# Notebook: substitutions in a minibinder against PqqD

Target: pyrroloquinoline quinone biosynthesis peptide chaperone PqqD, from Alphaproteobacteria; the sequence may be one domain of it.

Target sequence: MTAQAPIGSDSKPRLPRGVRLKYDETRGEWLLLAPERVIKLDSIAVEILKRCDGNAGFDAIVDDLVAQFSAERGRVETDVRALLGELAAKRMVDL

Starting minibinder sequence: QNQRAIDEALFVIELFLEQIKENPGDFSAEEWVERIVRLRKRYERQGLLSDEIRRGLRQLLREVAKVYGISEAEVRRMAIEAWRAQ

Predicted complex (target, then binder):
Amino acid sequence: MTAQAPIGSDSKPRLPRGVRLKYDETRGEWLLLAPERVIKLDSIAVEILKRCDGNAGFDAIVDDLVAQFSAERGRVETDVRALLGELAAKRMVDL
Amino acid sequence: QNQRAIDEALFVIELFLEQIKENPGDFSAEEWVERIVRLRKRYERQGLLSDEIRRGLRQLLREVAKVYGISEAEVRRMAIEAWRAQ
């Protein structure tokens, strides 16, 4: 059985209406906010989500992260796919 | 006592209140109320409906009423309807 990739090459991820990145100065951490859900983000997730502007495709996001962080593309692709898939399931990202 | 989980829930409620005040146009009054009810049901399932959490949830409903210029009674009616629908 071929699992359908949750993110196609023509996908342009974006934050849905009412969802925002916010830095919480009180606790010193980045948050992904929806009204009824708050997700604490590590620095890698923040960098991925900053690029989810509805204009950049999946491959462009991965390529940019590889270039900026000098990382192995296979690992970056896996991490981006996992994060965006998890967040899409929670309706915290539109794919 | 799960005080850490209660403190985290109060933080979520605080952030929810800020979003209603600062970004009211993100949702309609009914959509805000549906989300408040969804949050309340989640905390109920987790055993987190302390008096403080209940007060926080009521404050969210009052803020929707203020922001949208509708009565608190109407917002409570919306909440009852959302509760029954979920």

Structures and outcomes alike are computed; no measured affinity stands behind them, so every statement about binding is a prediction.

1. The first trial made one substitution in the starting design, E31L on helix 2. It was predicted to bind much worse, and the baseline stayed as it was. E31 had formed a salt bridge with target R17. The variant's interface could not be modelled reliably, so no contacts can be read for L31. A likely reason is that leucine has no charge with which to answer the arginine.

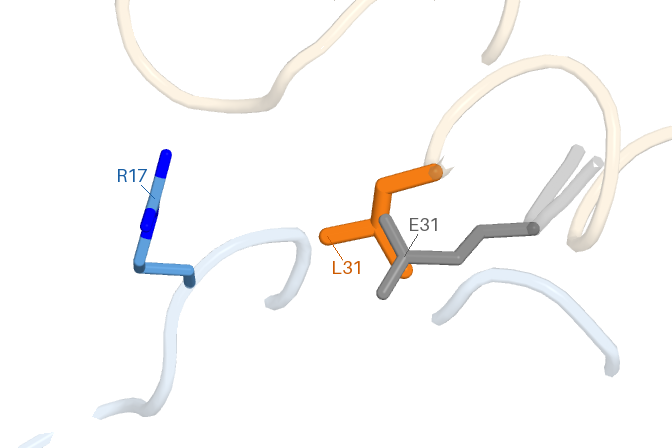
Close-up of E31L, with the old side chain in gray, the new one in orange and target R17 in blue. Dashes in these pictures mark polar contacts in a single prediction; the text goes by what most predictions agree on, which may be fewer bonds.

2. F11L, on helix 1, was tried next. The substitution was predicted to be neutral, and it was not carried forward. In the baseline, F11 lay against D24, R27 and L31 of the target. L11 kept only R27, while the neighboring binder residue L15 picked up target L33. That new contact may have made up for the smaller side chain at 11.

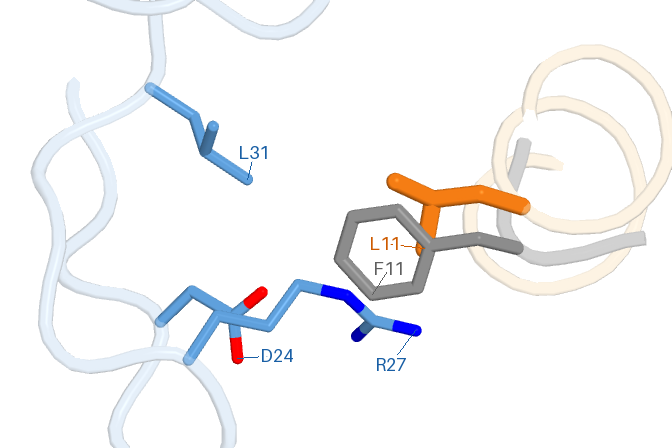
Close-up of F11L beside target residues D24, R27 and L31.

3. L15F, also on helix 1, was predicted to bind better and became the new baseline. L15 had touched only V38 of the target. F15 reached K22, L31 and L33 as well, probably because the larger aromatic ring covers more of this largely hydrophobic patch. Nearby, F11 gained V38 and R38 gained packing against E36, while L39 lost its contact with E36.

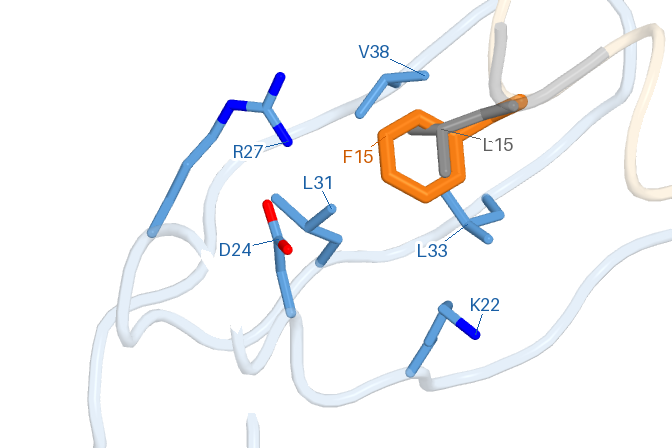
Close-up of L15F beside target residues K22, D24, R27, L31, L33 and V38.

4. E18Y + Q19I + R38W was expected to reduce affinity greatly, so the baseline was kept. E18 had paired with target K22 in a salt bridge; Y18 touched K22 and L33 without one. Q19 had used its side chain to hydrogen-bond the backbone of A34, whereas I19 only packed, against R20, L33 and A34. W38 still covered E36 but lost R38's salt bridge to it. The binder's R42 also lost its hydrogen bond to the E36 backbone. Lost polar pairing may explain the drop, though the three substitutions cannot be separated.

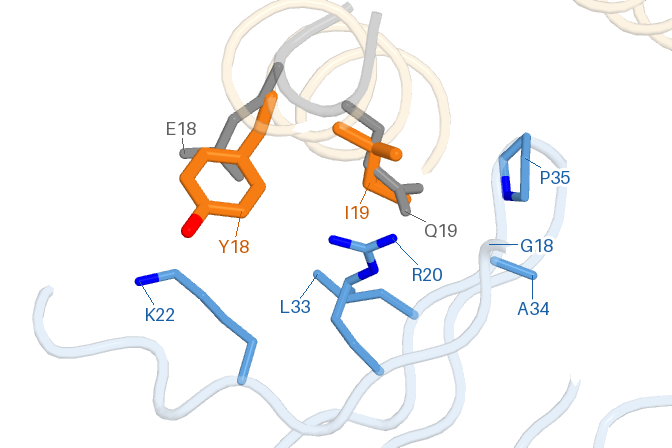
Close-up of E18Y and Q19I beside target residues G18, R20, K22, L33, A34 and P35.

5. V12L + Q19S + R38E was predicted to be strongly deleterious and was dropped. L12 touched more of the target than V12 had, adding P35 and R37 to E36. S19, however, lost the hydrogen bond to the A34 backbone and made only a marginal contact with P35. At 38, a salt bridge with E36 gave way to two like charges, although E38 did pair with R37. F15 also lost K22 and L31 while gaining R20 and A34. The charge reversal facing E36 is a plausible cause, but the trial does not isolate it.

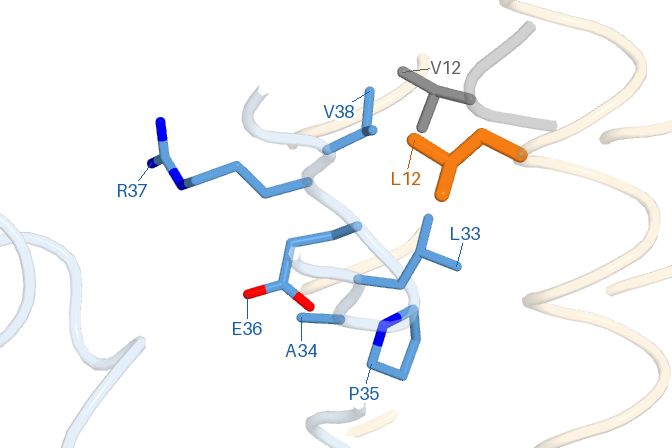
Close-up of V12L beside target residues L33, A34, P35, E36, R37 and V38.

6. F15L + Q19W + R35N was predicted to bind much worse than the baseline, which therefore stood. L15 kept K22, L31 and V38 but lost L33. W19 spread over G18, R20, L33 and A34 yet gave up Q19's hydrogen bond to the A34 backbone. N35, shorter than R35, kept P35 and lost E36. Elsewhere, D26 lost G18 and W32 lost P35. The bulky tryptophan may have disturbed the surrounding fit, but any of the three changes could have contributed.

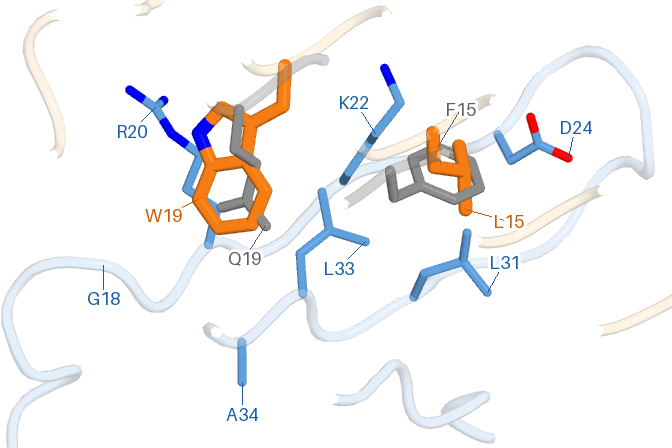
Close-up of F15L and Q19W beside target residues G18, R20, K22, D24, L31, L33 and A34.

7. F27Y + E31P + R38F + R42K was expected to cut affinity severely, and none of it was kept. In the baseline, F27 packed against R17, G18 and P35; E31 paired with R17; R38 paired with E36; and the R42 side chain hydrogen-bonded the E36 backbone. The variant's binding mode was too uncertain to say which contacts survived. Proline within helix 2 is a likely source of trouble, since it tends to disrupt helices, but the trial cannot single it out.

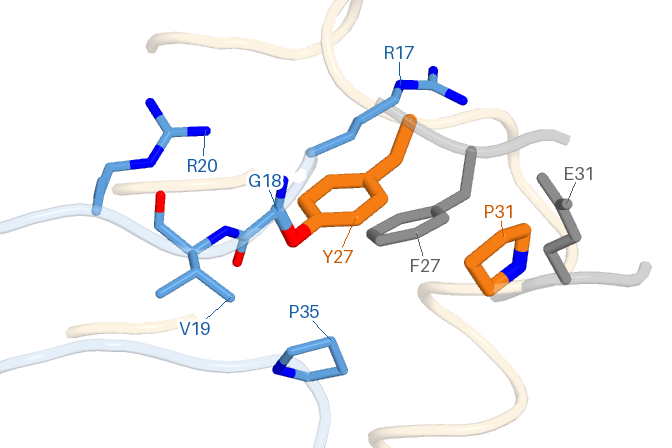
Close-up of F27Y and E31P beside target residues R17, G18, V19, R20 and P35.

8. F11L + E18L + N23H was predicted to be beneficial, and all three substitutions entered the baseline. L11 kept R27 but gave up L31 and V38. L18 exchanged a salt bridge with K22 for packing against the same residue, and H23 stayed against R20 without N23's hydrogen bond. Meanwhile F15 gained D24, Q19 gained L33 and L39 gained E36. The better packing around unchanged residues may have outweighed the direct losses; which substitution helped is unknown.

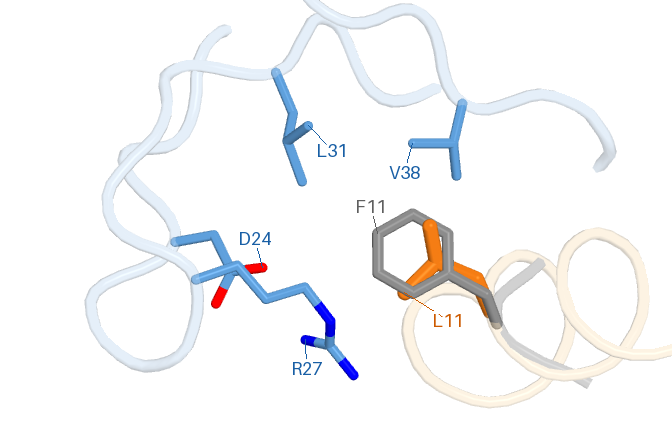
Close-up of F11L beside target residues D24, R27, L31 and V38.

9. F15L + Q19F + F27R was predicted to bind much worse, leaving the baseline unchanged. F15 had covered K22, D24, L31, L33 and V38, Q19 had joined packing on L33 to a hydrogen bond with the A34 backbone, and F27 had sat against R17, G18 and P35. No replacement contacts could be modelled with confidence. R27 would place positive charge near target R17, a plausible penalty, though all three positions changed together.

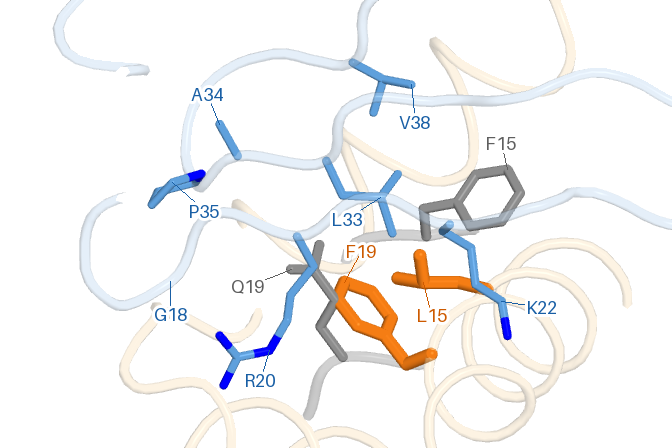
Close-up of F15L and Q19F beside target residues G18, R20, K22, L33, A34, P35 and V38.

10. E22A + H23Q + E31D was expected to reduce affinity by a wide margin and was set aside. E22 had made only slight contact with K22, and A22 made none that lasted. Q23 still packed against R20 and even added a hydrogen bond. D31 no longer held R17, perhaps because aspartate is shorter than glutamate. L18, Q19 and F27 also lost contacts, with K22, L33 and R17 respectively. The loss at 31 fits the result without proving its cause.

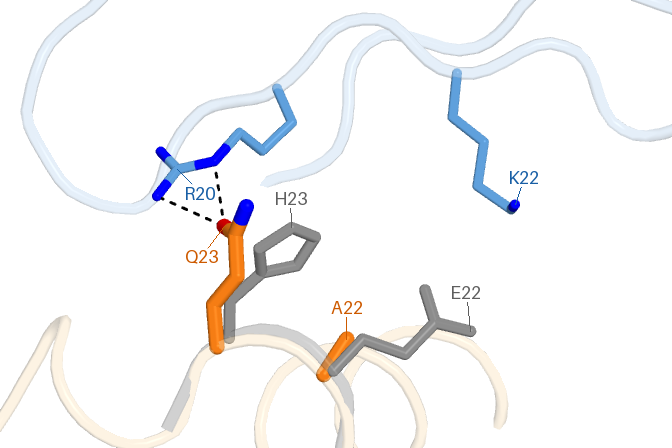
Close-up of E22A and H23Q beside target residues R20 and K22.

11. V12L + L18E + D26E + R38Q was predicted to be highly deleterious, so the baseline did not move. Several contacts looked sound: L12 added R37, E18 formed a salt bridge with K22, and E26 kept its salt bridge with R20 and its backbone hydrogen bond to R17. Q38, however, had no charge to pair with E36 and hardly met it. F15 lost D24 and L39 lost E36. The missing charge at 38 may have mattered, but the contacts do not fully explain so large a drop.

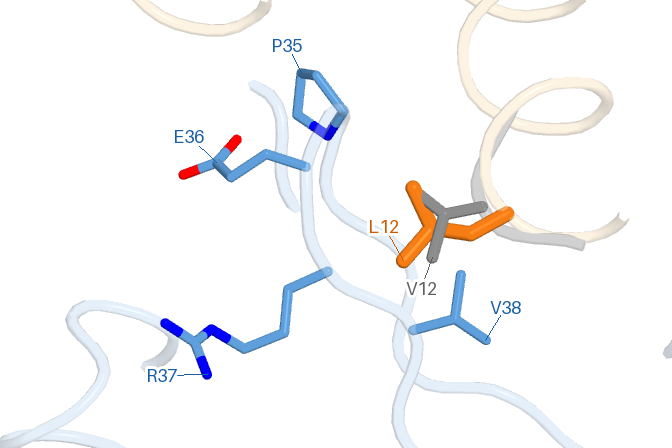
Close-up of V12L beside target residues P35, E36, R37 and V38.

12. Y68F, on helix 3, was predicted to be neutral and was not adopted. Neither Y68 nor F68 made a lasting contact with the target. A new salt bridge between binder R35 and target E36 appeared in the model, but it brought no predicted gain. The distance of position 68 from the interface probably explains the small effect.

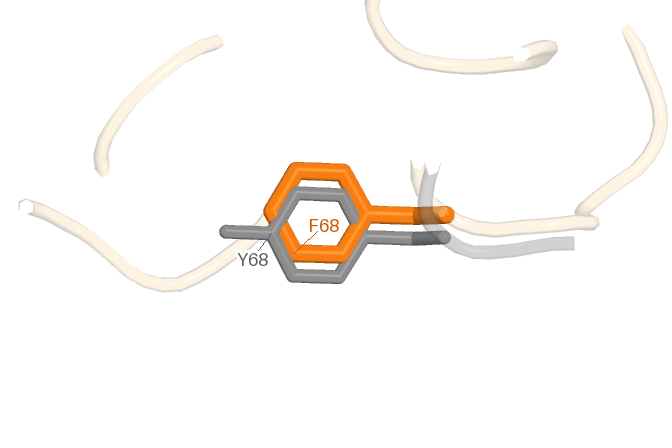
Close-up of Y68F, with no target residue near enough to be drawn.

13. F15I + F27Y + R35F was predicted to bind far worse, and the baseline was retained. I15 held L33 and V38 but lost K22, D24 and L31. Y27 kept all of F27's packing and added a side-chain hydrogen bond to the R17 backbone, while F35 still covered P35 and E36. L18 and Q19 lost K22 and L33. The smaller, non-aromatic side chain at 15 is a reasonable suspect, though the trial does not isolate it.

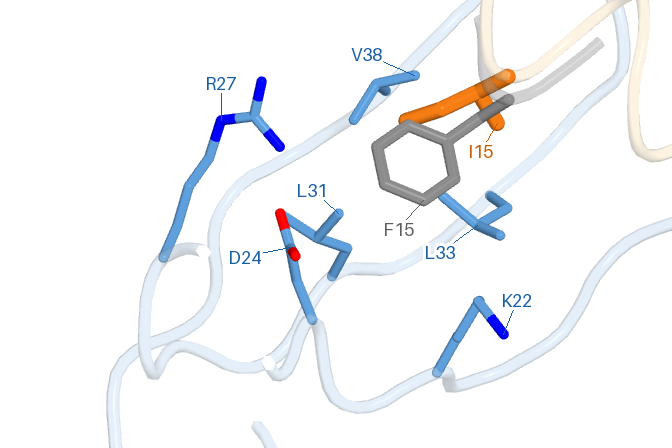
Close-up of F15I beside target residues K22, D24, R27, L31, L33 and V38.

14. S50T, in a loop, was predicted to make no real difference, so S50 remained. Neither side chain had a steady contact with the target. Serine and threonine are both small and carry a hydroxyl, which fits a neutral result away from the interface.

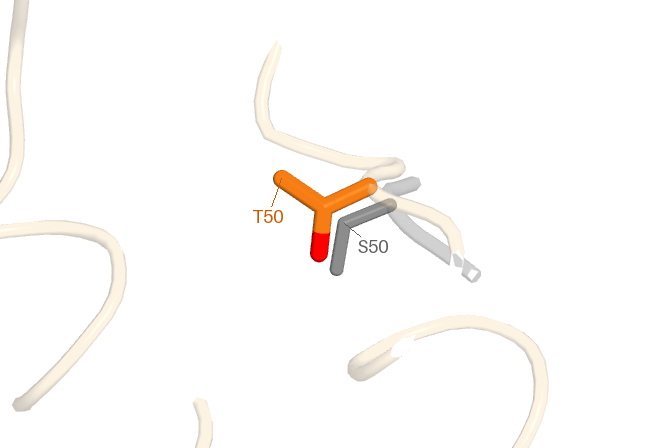
Close-up of S50T, with no target residue near enough to be drawn.

15. E14W + D26N + R42E was expected to weaken binding greatly, and it was rejected. E14 had paired with R27 and D26 with R20, both through salt bridges, while the R42 side chain had hydrogen-bonded the E36 backbone. The variant's interface was not modelled reliably. All three substitutions altered charge, and the first two removed the negative charge facing a target arginine, which may account for the loss.

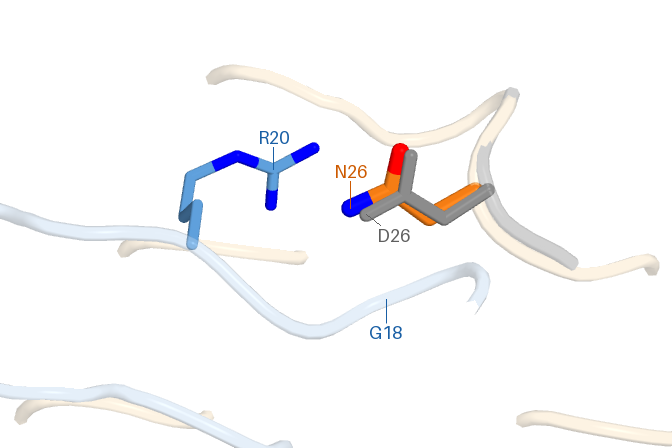
Close-up of D26N, laid onto the earlier design's pose, beside target residues G18 and R20.

16. L11F + Q19M + F27L + L39E was predicted to be severely deleterious and was not carried forward. The baseline had L11 on R27, Q19 on L33 and the A34 backbone, F27 on R17, G18 and P35, and L39 on E36. The new contacts could not be assigned dependably. E39 would bring negative charge towards target E36, a likely handicap, but four changes were made at once.

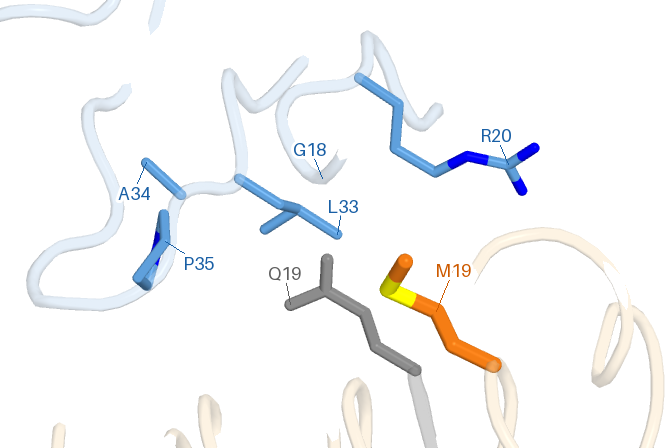
Close-up of Q19M beside target residues G18, R20, L33, A34 and P35.

17. E8Q + F16L + R35H + A73G was predicted to bind better, and all four substitutions joined the baseline. The Q8 side chain formed a hydrogen bond to the V38 backbone, where E8 had made no steady contact. L16 kept F16's packing on P35. H35 stayed against P35 and E36 and added a hydrogen bond to E36. L11 gained V38 and Q19 gained a hydrogen bond to R20, while W32 lost P35. Position 73 did not touch the target. The added polar contacts may explain the gain, but no single change can be credited.

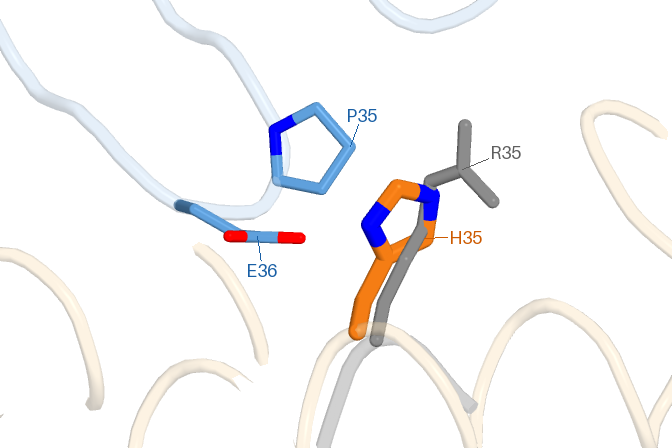
Close-up of R35H beside target residues P35 and E36.

18. L11F + H23D + F27Y + H35F was predicted to bind much worse, and the baseline stood. L11 had touched R27 and V38, H23 had lain against R20, F27 had covered R17, G18 and P35, and H35 had both packed against and hydrogen-bonded E36. No trustworthy interface emerged for the variant. Phenylalanine at 35 cannot supply histidine's side-chain hydrogen bond, which may have contributed.

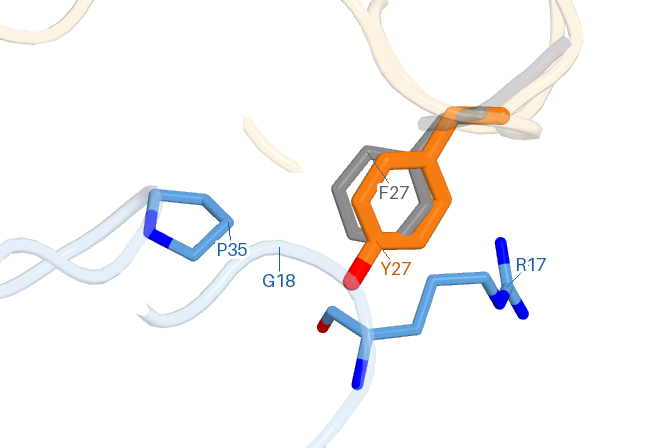
Close-up of F27Y, laid onto the earlier design's pose, beside target residues R17, G18 and P35.

The best design was the one from trial 17, predicted to bind far better than the start. It carries E8Q, F11L, L15F, F16L, E18L, N23H, R35H and A73G.

Final minibinder sequence: QNQRAIDQALLVIEFLLLQIKEHPGDFSAEEWVEHIVRLRKRYERQGLLSDEIRRGLRQLLREVAKVYGISEGEVRRMAIEAWRAQ

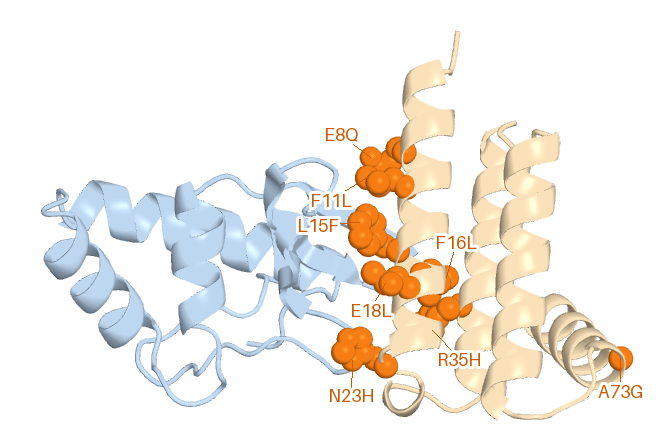
The whole final complex, with the target in pale blue, the binder in pale orange and the side chains that differ from the start as orange spheres.

What this target wants from a binder, as far as the predictions show, is a hydrophobic center framed by well-matched charges. The clearest lesson at the center is F15: an aromatic side chain there was favored over leucine in a single substitution, and later trials with leucine or isoleucine fared badly, though always alongside other changes. Position 11 accepted leucine, and 16 did so within a favorable group.

Around that center, the predictions favor acidic binder residues facing the target's arginines. E31 opposite R17 has the firmest support, since E31L alone was strongly unfavorable. E14 opposite R27 and D26 opposite R20 fit the same pattern, with less certainty. Facing target E36, R38 looks worth keeping: every trial that replaced it did poorly, but never in isolation. R42 and H35 also serve this edge through hydrogen bonds.

Q19 is best left polar and able to hydrogen-bond; hydrophobic replacements and serine all appeared in unfavorable combinations. F27 likewise appeared only in losing groups when changed, even where tyrosine kept its contacts. Q8, L18 and H23 belong to favored combinations, but their separate contributions are unknown.

The predictions advise against removing the acid at 31, shrinking the aromatic at 15, or placing negative charge against E36. They also caution that more contacts do not guarantee a better predicted binder, and that changes far from the interface, such as Y68F and S50T, may do little.